Side-chain replacements in an antibody Fv directed at an FeS cluster biogenesis domain-containing protein

The surface covered by the Fv on its target, a bacterial FeS cluster biogenesis domain-containing protein, comprised a lysine-bearing strand, a loop of small residues, and a group of tyrosines bordered by an arginine and an aspartate. All structures and changes in binding described here were computed, and none was measured in the laboratory.

Target sequence: MITLTDAAATYIRALLTKKGDHAEFRLSLKKTGCSGYSYAPNVIAQLNDNDICVETDKGLKIYLDSRYTDYLKGLVIDYRDENTMGLKQKRLVFINPNEESRCGCGESFNIEK

Starting design: VH: QVQLQQSGPGLVKPSGTLSLTCAVSGASVTDDALWSWVRQSPGRGLEWIGGIDYKGGASYSPSLKSRVTMSVDQPKNQFSLHLTSVTAADTAVYYCARDTYGLDYWGQGTLVTVSS VL: DIQLTQSPSSLSVSVGDRVTITCRASQAIINFLAWYQQKPGKAPKLLLYAASYLQSGVPSRFSGSGSGTDFTLTISSLQPEDFATYYCQHEKLPEFFGGGTKVEIK

Predicted starting complex, target first:
């Protein structure tokens, strides 16, 4: 189960609206040298085979990479100011009860048609 | 298809530096992956040495991290391993490998012997 | 550090047998576990990742299960080409391998 704050849901809806029809929000992980894995949020135009659709309490669908659903269980997604290298900027924040958390905020978006 | 081709000397003197290079074809070192090294010896089995991504983020085995460095050469599409202050205990077959969802492509292996 | 304990360390089996190999982690690792097959003189070959996901090109007689600390690799009907050594591996950094399980002809 994935929880969205109101701020995260508002932000994700805006991204999907900007992308247009058939846009969906997808969450996966990718390998990094820093922490092993970072979050890989994307707005996609085509659904991947075997992704798991999660309907959130905000009426927003999120598609999860099925390989990582056990790790992502109980994740809270927020959108808030984060101080990164002295620069305060809003971004998606991933709060996962299954990790001690360190270097886990991958917010680069890959928008495809 | 993706291929990893290793090169480097197979004999290193004690206290010297072991240096190996892995050339990537069929994929780019700038892909989202961890470019990794694993070694294998009869007494210790498979041992992960470390991995590096193309942005320079690296993680090393706790037992080796004081002696190991890795690098990525994007123009040559290669990545490299350097292990310093070697002893006979570092004699092993060394493999490079790509780690995406597991170590899915491996180099051919290089036997490195540490001997005077 | 996470230790992976494989059992058994070796087994003698016949073609057609159902083979079960276990891997136990010293602490919970969710499903971040991979399985590899290695034949003498060759690099390991990835069989399964994320505990139960079959790598492309791997025969369906290989399957994986488990979560948390206890993981199992199963070969439903052993074929002649399956005599090899099998390793489990923890997939989160720092990575660790199990000690291996040699599957040999009876």
């Amino acid at each position: 189960m994935i929880t969205l704050t109101d701020a995260a849901a508002t932000y994700i809806r805006a991204l999907l609206t900007k992308k247009g029809d058939h846009a969906e929000f997808r969450l996966s992980l990718k390998k990094t040298g820093c922490s092993g894995y970072s979050y890989a949020p994307n707005v996609i135009a085509q659904l991947n085979d075997n992704d798991i659709c999660v309907e959130t309490d905000k009426g927003l669908k999120i598609y999860l990479d099925s390989r990582y659903t056990d790790y992502l269980k109980g994740l809270v997604i927020d959108y808030r100011d984060e101080n990164t290298m002295g620069l305060k900027q809003k971004r998606l924040v991933f709060i996962n009860p299954n990790e001690e958390s360190r270097c886990g905020c991958g917010e680069s978006f890959n928008i495809e048609k | 298809q993706v291929q990893l081709q290793q090169s480097g000397p197979g004999l290193v003197k004690p206290s010297g530096t072991l240096s190996l290079t892995c050339a990537v074809s069929g994929a780019s070192v700038t892909d989202d992956a961890l470019w990794s090294w694993v070694r294998q010896s009869p007494g210790r089995g498979l041992e992960w040495i470390g991995g590096i991504d193309y942005k320079g983020g690296a993680s090393y085995s706790p037992s080796l991290k004081s002696r190991v460095t890795m690098s990525v050469d994007q123009p040559k599409n290669q990545f490299s391993l350097h292990l310093t202050s070697v002893t006979a205990a570092d004699t092993a077959v060394y493999y490079c490998a790509r780690d995406t969802y597991g170590l899915d492509y491996w180099g051919q292996g290089t036997l490195v012997t540490v001997s005077s | 550090d996470i230790q992976l304990t494989q059992s058994p360390s070796s087994l003698s089996v016949s073609v057609g047998d159902r083979v079960t190999i276990t891997c136990r982690a010293s602490q919970a690792i969710i499903n971040f576990l991979a399985w590899y097959q290695q034949k003498p003189g060759k690099a390991p070959k990835l069989l399964l990742y994320a505990a139960s996901y079959l790598q492309s090109g791997v025969p369906s007689r290989f399957s994986g299960s488990g979560s948390g600390t206890d993981f199992t690799l199963t070969i439903s009907s052993l074929q002649p080409e399956d005599f090899a050594t099998y390793y489990c591996q923890h997939e989160k950094l720092p990575e660790f391998f199990g000690g291996g399980t040699k599957v040999e002809i009876k």

Residues were numbered sequentially along each chain. Those of the binder are marked HC (heavy chain) or LC (light chain), and unmarked residues belong to the target. In the starting model, LC Phe32 lay against Leu29, Tyr37, Tyr68 and Tyr71, HC Tyr101 met Arg67 and Tyr68, and HC Asp99 and LC Glu95 formed salt bridges with Lys31. Each mutant was compared with its parent, the best design up to that point.

Next to the starting design, the mutant carrying HC D32N, LC F32I and LC A50M was predicted to bind far worse. It could not be placed reliably on the target, so its contacts were unknown. Removing the aromatic ring from among the tyrosines was a plausible cause, but the lost charge near Lys30 or the added bulk near Arg67 may also have mattered.

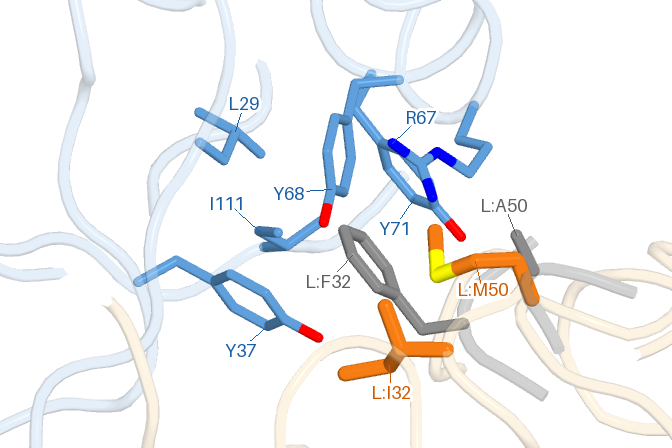
LC F32I and LC A50M beside Leu29, Tyr37, Arg67, Tyr68 and Tyr71, with old side chains in gray, new ones in orange and target residues in blue. In every panel, a dashed line is a polar contact in that particular model; only those that persist from model to model count as bonds in the text.

Relative to the parent, LC Y53W was predicted to bind better, and it was carried forward. The CDR-L2 tyrosine had rested on Arg67 and hydrogen-bonded to the Ser66 backbone. Tryptophan gave up that bond and lay against both residues, while HC Tyr101 gained a hydrogen bond to the Leu29 backbone. The broader ring probably covered this loop more effectively.

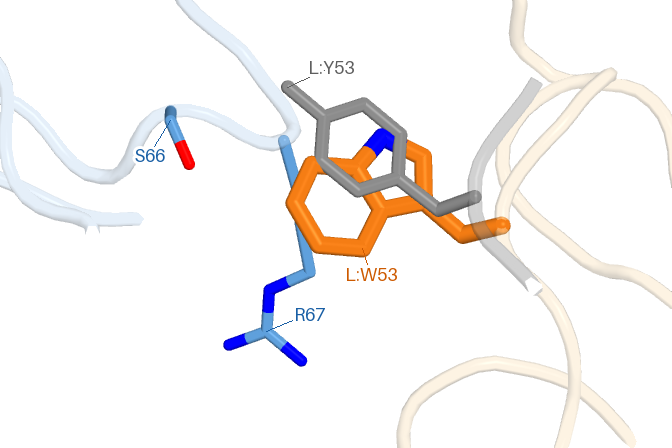
LC Y53W beside Ser66 and Arg67.

Bearing HC L34I, HC Y101M and LC Y49D, the binder was expected to hold the target far less strongly. No dependable complex emerged. In the parent, HC Leu34 had only grazed Lys31 to Gly33, whereas both tyrosines had lain against Arg67, and HC Tyr101 had also engaged Leu29 and Tyr68. Loss of the rings was the likelier explanation, though it was not isolated.

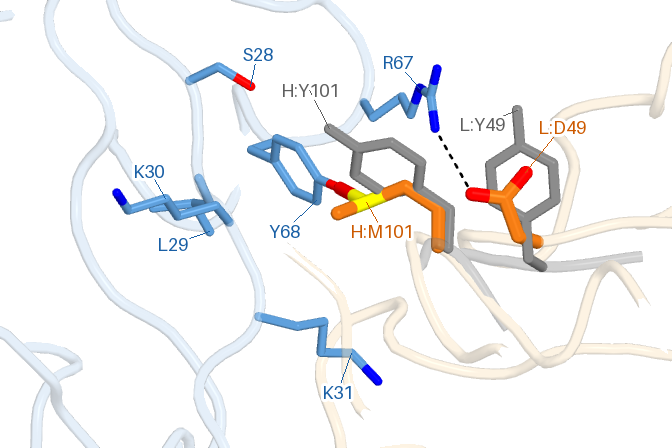
HC Y101M and LC Y49D with Leu29, Lys31, Arg67 and Tyr68.

LC K92M weakened predicted binding. The CDR-L3 lysine had made only marginal contact with Tyr37, and methionine packed against that ring, so the contacts did not explain the loss.

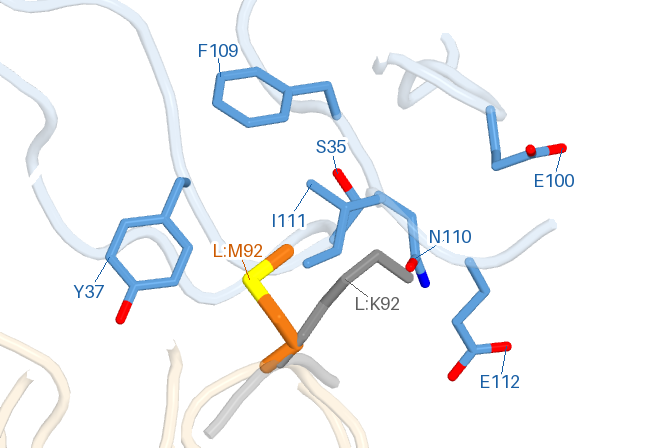
LC K92M near Tyr37, Glu100, Phe109 and Ile111.

For the mutant combining LC I30F and LC Y49H, the computed strength of binding grew, and it became the parent. In CDR-L1, phenylalanine covered Asp70, Tyr71 and Asn98, as isoleucine had, while the framework histidine exchanged packing on Arg67 for a hydrogen bond to it. LC Ala50 also settled against Arg67, LC Trp53 reached Asn50, and LC Glu91 hydrogen-bonded to Tyr37. An aromatic face beside Tyr71 and a smaller polar ring beside Arg67 could each have allowed a closer fit.

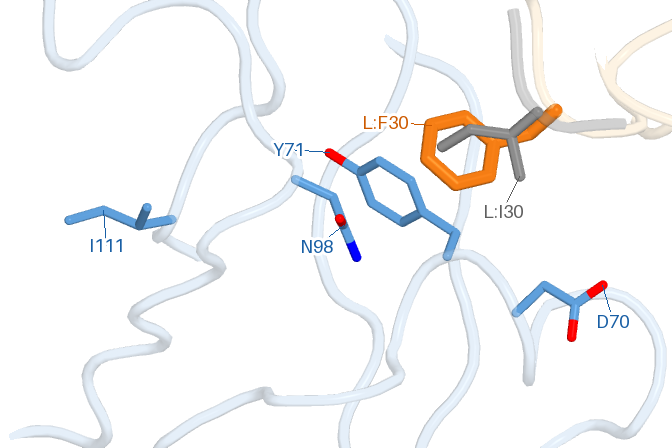
LC I30F beside Asp70, Tyr71 and Asn98.

The prediction for HC T100R with LC N31D was of greatly weakened binding. LC Asn31 had hydrogen-bonded to the Arg67 backbone, but aspartate bonded instead to the backbone of Asp70 and lay against that residue, bringing negative charges together. Their repulsion may have been costly. HC Arg100, like the threonine before it, scarcely reached Lys31, although an effect of its positive charge could not be excluded.

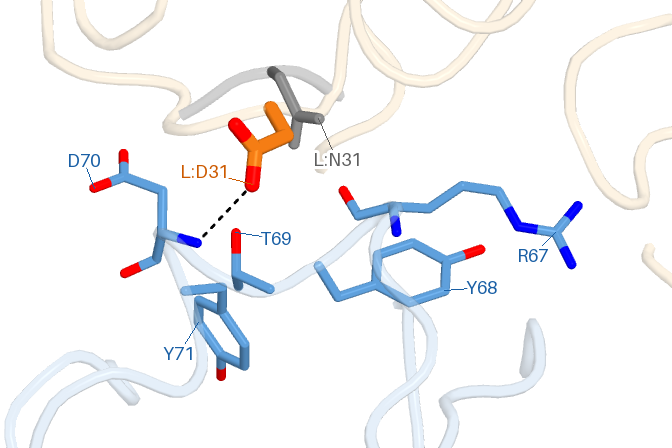
LC N31D with Arg67, Tyr68, Asp70 and Tyr71.

Next to the parent, the mutant with LC N31R, LC F32A and LC L93D bound far worse in the model, and its position on the target was uncertain. The replaced residues had bonded to the Arg67 backbone, packed among the tyrosines, and covered Gly33 and Gly36, respectively. Alanine could hardly have filled the space of a phenyl ring, but any of the three replacements may have contributed.

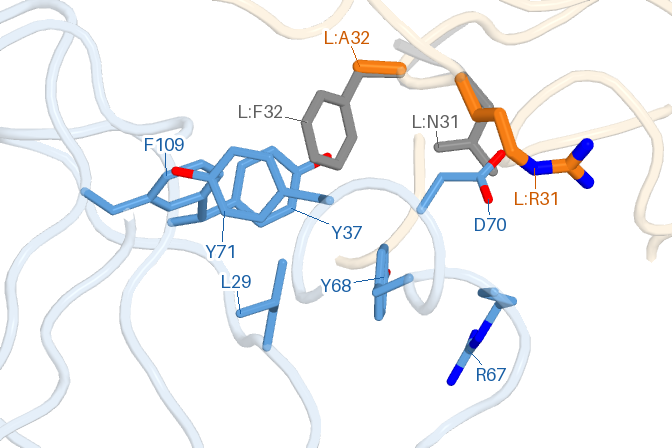
LC F32A and LC N31R, laid onto the parent's pose, with Tyr37, Arg67, Tyr68, Asp70 and Tyr71.

Relative to the parent, HC G57T with LC K92M was predicted to bind about the same, and the parent was retained. In CDR-H2, threonine packed against Gly33 and Cys34, which glycine had hardly reached. LC Lys92 by now formed a salt bridge with Glu100, and methionine traded this for contact with Tyr37, Phe109 and Ile111. LC Glu91 added a backbone hydrogen bond to Lys31, and LC Leu93 met Ser35. Gains and losses may have cancelled.

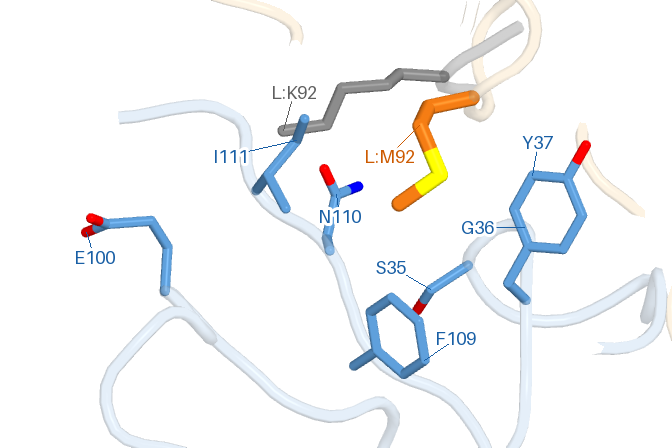
LC K92M with Ser35, Tyr37, Glu100, Phe109 and Ile111.

Bearing HC T100V and LC K92M, the binder was predicted to hold the target less strongly. Valine, like threonine, only brushed Lys31. Methionine again gave up the Glu100 salt bridge, lying against Tyr37 and Phe109 to Ile111, and LC Glu91 lost its hydrogen bond to Tyr37. Taken together, the methionine mutants suggested that added nonpolar contact here offered no advantage over lysine.

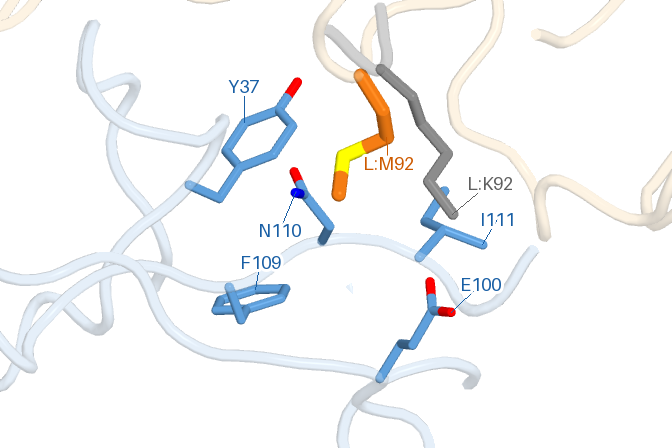
LC K92M among Tyr37, Glu100, Phe109, Asn110 and Ile111.

HC D99S left computed binding essentially unchanged and was not adopted. The CDR-H3 aspartate had packed against Lys31 and formed a salt bridge with it, whereas serine offered a hydrogen bond. A neutral polar partner apparently sufficed, perhaps because the acidic LC Glu95 was still available to the lysine.

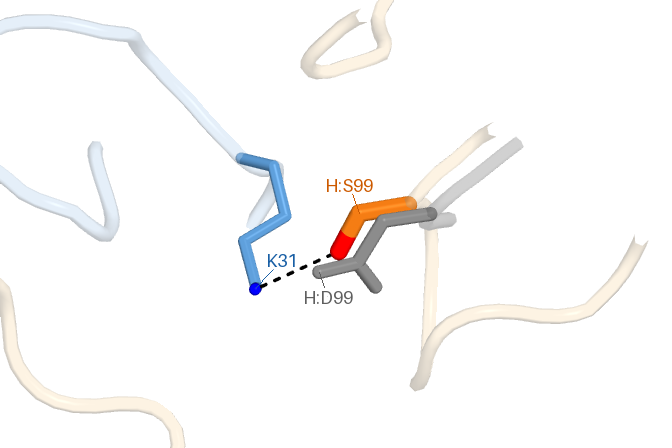
HC D99S beside Lys31.

For the mutant carrying HC G57T, LC L93N and LC E95Q, predicted binding grew stronger, and all three replacements were kept. Leucine had simply rested on Gly33 and Gly36. Asparagine hydrogen-bonded to the backbones of Thr32, Gly33 and Cys34, paired its main chain with that of Ser35, and lay against Ser35 and Gly36. An amide plausibly suited a loop whose small residues left the backbone accessible.

Threonine again covered Gly33 and Cys34, while glutamine lost the salt bridge to Lys31. LC Glu91 exchanged its hydrogen bond to Tyr37 for a backbone bond to Lys31, and LC Lys92 packed against Tyr37. The share of each replacement was not resolved.

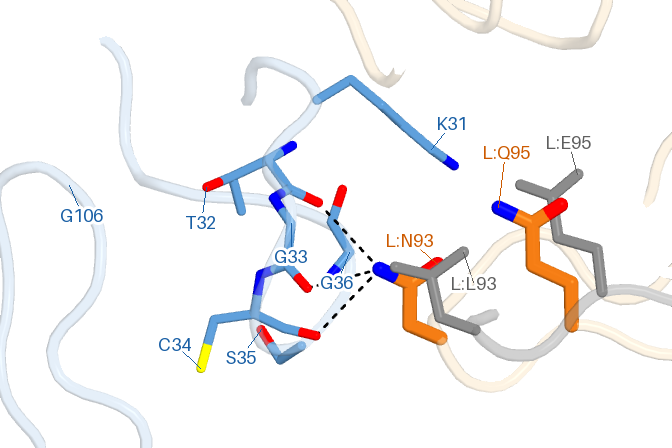
LC L93N and LC E95Q along the stretch from Lys31 to Gly36.

The prediction for HC D99S, LC F32I and LC E91S together was of much weaker binding, with no trustworthy arrangement of the complex. The replacements removed the ring among the tyrosines and shortened the residue lying on Tyr37. HC D99S had been tolerated alone, but LC Glu95 had since gone, so a shortage of acidic groups around Lys31 may have added to the loss.

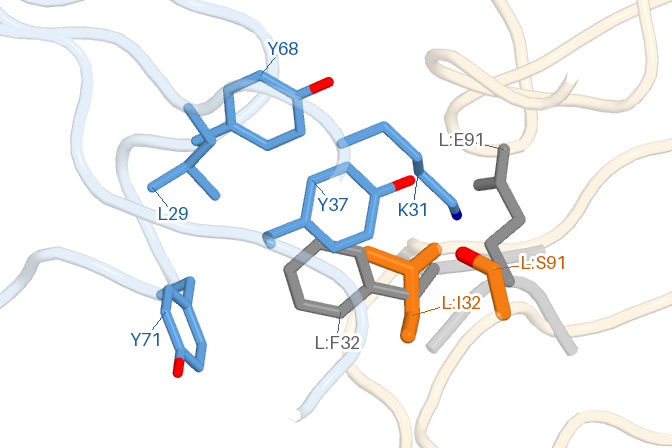
LC F32I and LC E91S, laid onto the parent's pose, with Leu29, Lys31, Tyr37, Tyr68 and Tyr71.

Next to the parent, the mutant with HC D99R, LC F30Y and LC E91D was expected to bind far worse. Its contacts could not be established. Arginine put a positive charge where aspartate had paired with Lys31, which made repulsion a reasonable inference. The added hydroxyl near Asp70, Tyr71 and Asn98 and the shorter acid beside Tyr37 were not tested separately.

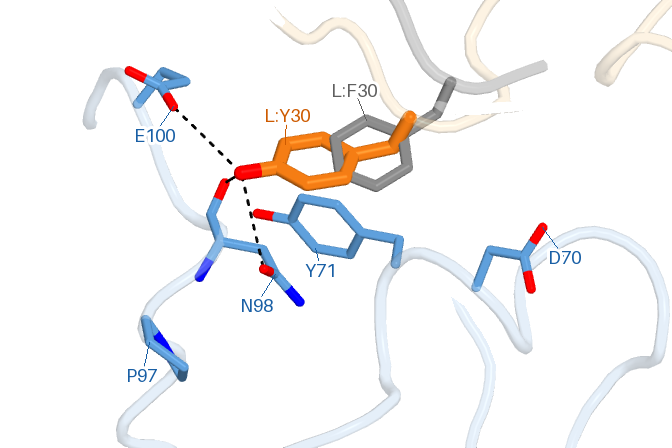
LC F30Y with Asp70, Tyr71, Pro97 and Asn98.

Relative to the parent, LC F32Y was predicted to bind worse. Tyrosine kept the contacts with Leu29, Tyr37, Tyr68 and Tyr71, but Tyr37 now met HC Tyr101 instead of LC Glu91, and LC Lys92 reached Ser35. These shifts gave no clear cause, though the site may have accommodated a polar hydroxyl poorly.

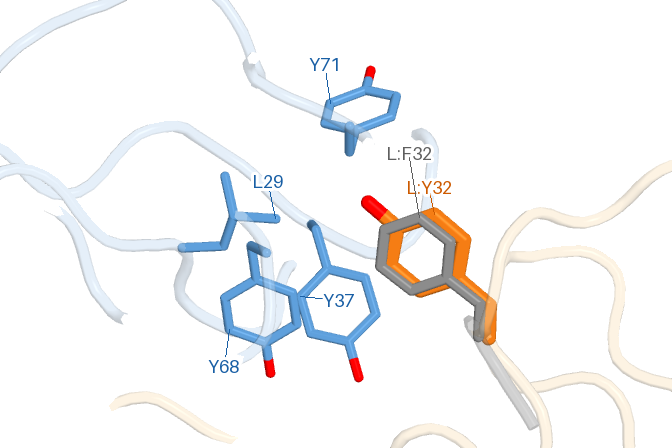
LC F32Y among Leu29, Tyr37, Tyr68 and Tyr71.

Bearing LC E91L, the binder held the target less strongly in the model. The backbone hydrogen bond to Lys31 survived, but packing on Tyr37 was lost both here and at LC Lys92. LC Asn93 lost its main-chain bond with Ser35, and HC Tyr101 bonded to Arg67 instead of Leu29. A branched, uncharged side chain thus seemed to unsettle its neighbours.

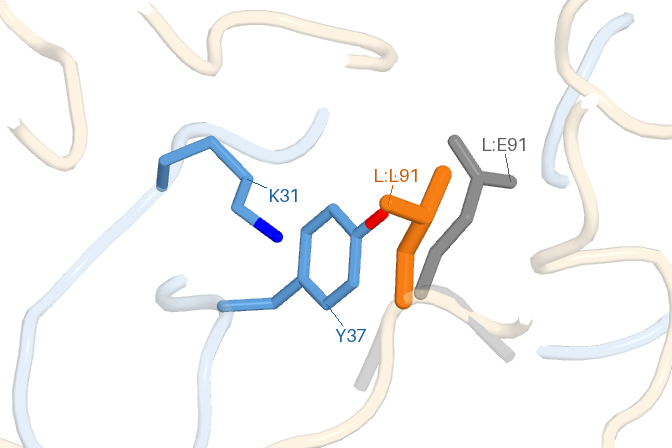
LC E91L beside Lys31 and Tyr37.

HC T100I, LC W53Y and LC N93L together weakened predicted binding. Isoleucine stayed at the fringe of Lys31. The restored tyrosine hydrogen-bonded to Ser66 but no longer reached Asn50, and the restored leucine forfeited the hydrogen bonds along Thr32 to Ser35. HC Tyr101 and LC Phe32 lost their contacts with Leu29, while LC Glu91 traded its backbone bond to Lys31 for a salt bridge and bonded to Tyr37. The result agreed with the earlier preference for tryptophan and asparagine without separating their effects.

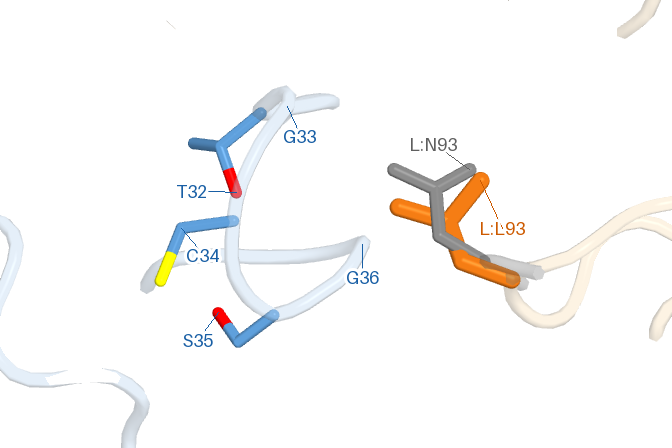
LC N93L along the loop from Thr32 to Gly36.

For the LC E91R mutant, the computed strength of binding shrank sharply. Arginine retained the backbone bond to Lys31 and the packing on Tyr37, but brought its positive charge close to the lysine. The salt bridge from HC Asp99 to Lys31 disappeared, as did the bond from HC Tyr101 to Leu29 and the packing of LC Lys92 on Tyr37. Repulsion probably explained why reversing this charge cost more than removing it with leucine.

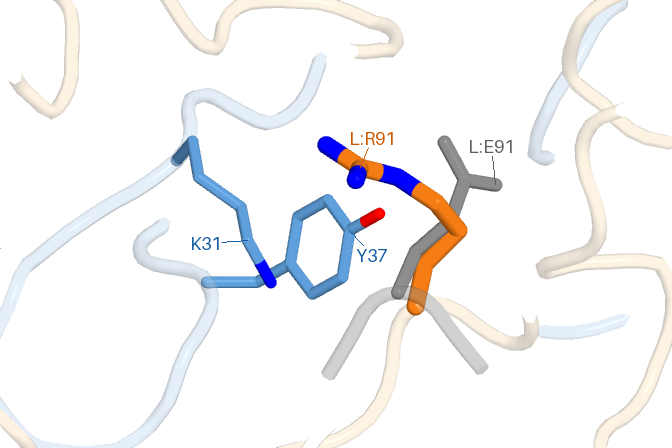
LC E91R beside Lys31 and Tyr37.

The best design overall carried HC G57T together with LC I30F, LC Y49H, LC Y53W, LC L93N and LC E95Q. It was predicted to bind far better than the starting design, and its interface was modelled with confidence.

Final design: VH: QVQLQQSGPGLVKPSGTLSLTCAVSGASVTDDALWSWVRQSPGRGLEWIGGIDYKGTASYSPSLKSRVTMSVDQPKNQFSLHLTSVTAADTAVYYCARDTYGLDYWGQGTLVTVSS VL: DIQLTQSPSSLSVSVGDRVTITCRASQAIFNFLAWYQQKPGKAPKLLLHAASWLQSGVPSRFSGSGSGTDFTLTISSLQPEDFATYYCQHEKNPQFFGGGTKVEIK

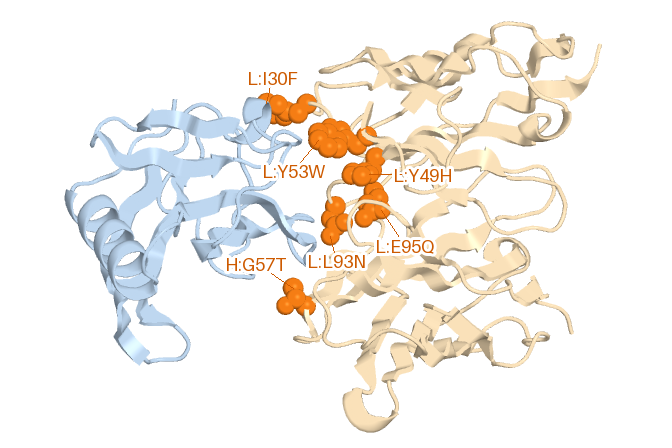
The final complex, with the target in pale blue, the binder in pale orange and the side chains that differ from the start as orange spheres.

The predictions favored aromatic side chains over the target's tyrosines and around Arg67. Single replacements supported phenylalanine over tyrosine at LC 32 and tryptophan over tyrosine at LC 53. Evidence for LC Phe30, LC His49 and HC Tyr101 came only from combined changes, as did that for the neutral LC Asn31 near Asp70. Along the loop from Thr32 to Gly36, the favored combination set LC Asn93 against the backbone and HC Thr57 alongside, with glutamine at LC 95. Near Lys31, the models preferred glutamate at LC 91 and accepted aspartate or serine at HC 99, although serine was shown to be tolerated only while LC Glu95 remained.

The predictions argued against a positive charge near Lys31, leucine at LC 91 and methionine in place of LC Lys92. With less certainty, because other replacements accompanied them, they also disfavored an acid beside Asp70 and the loss of the ring at LC 32 or HC 101.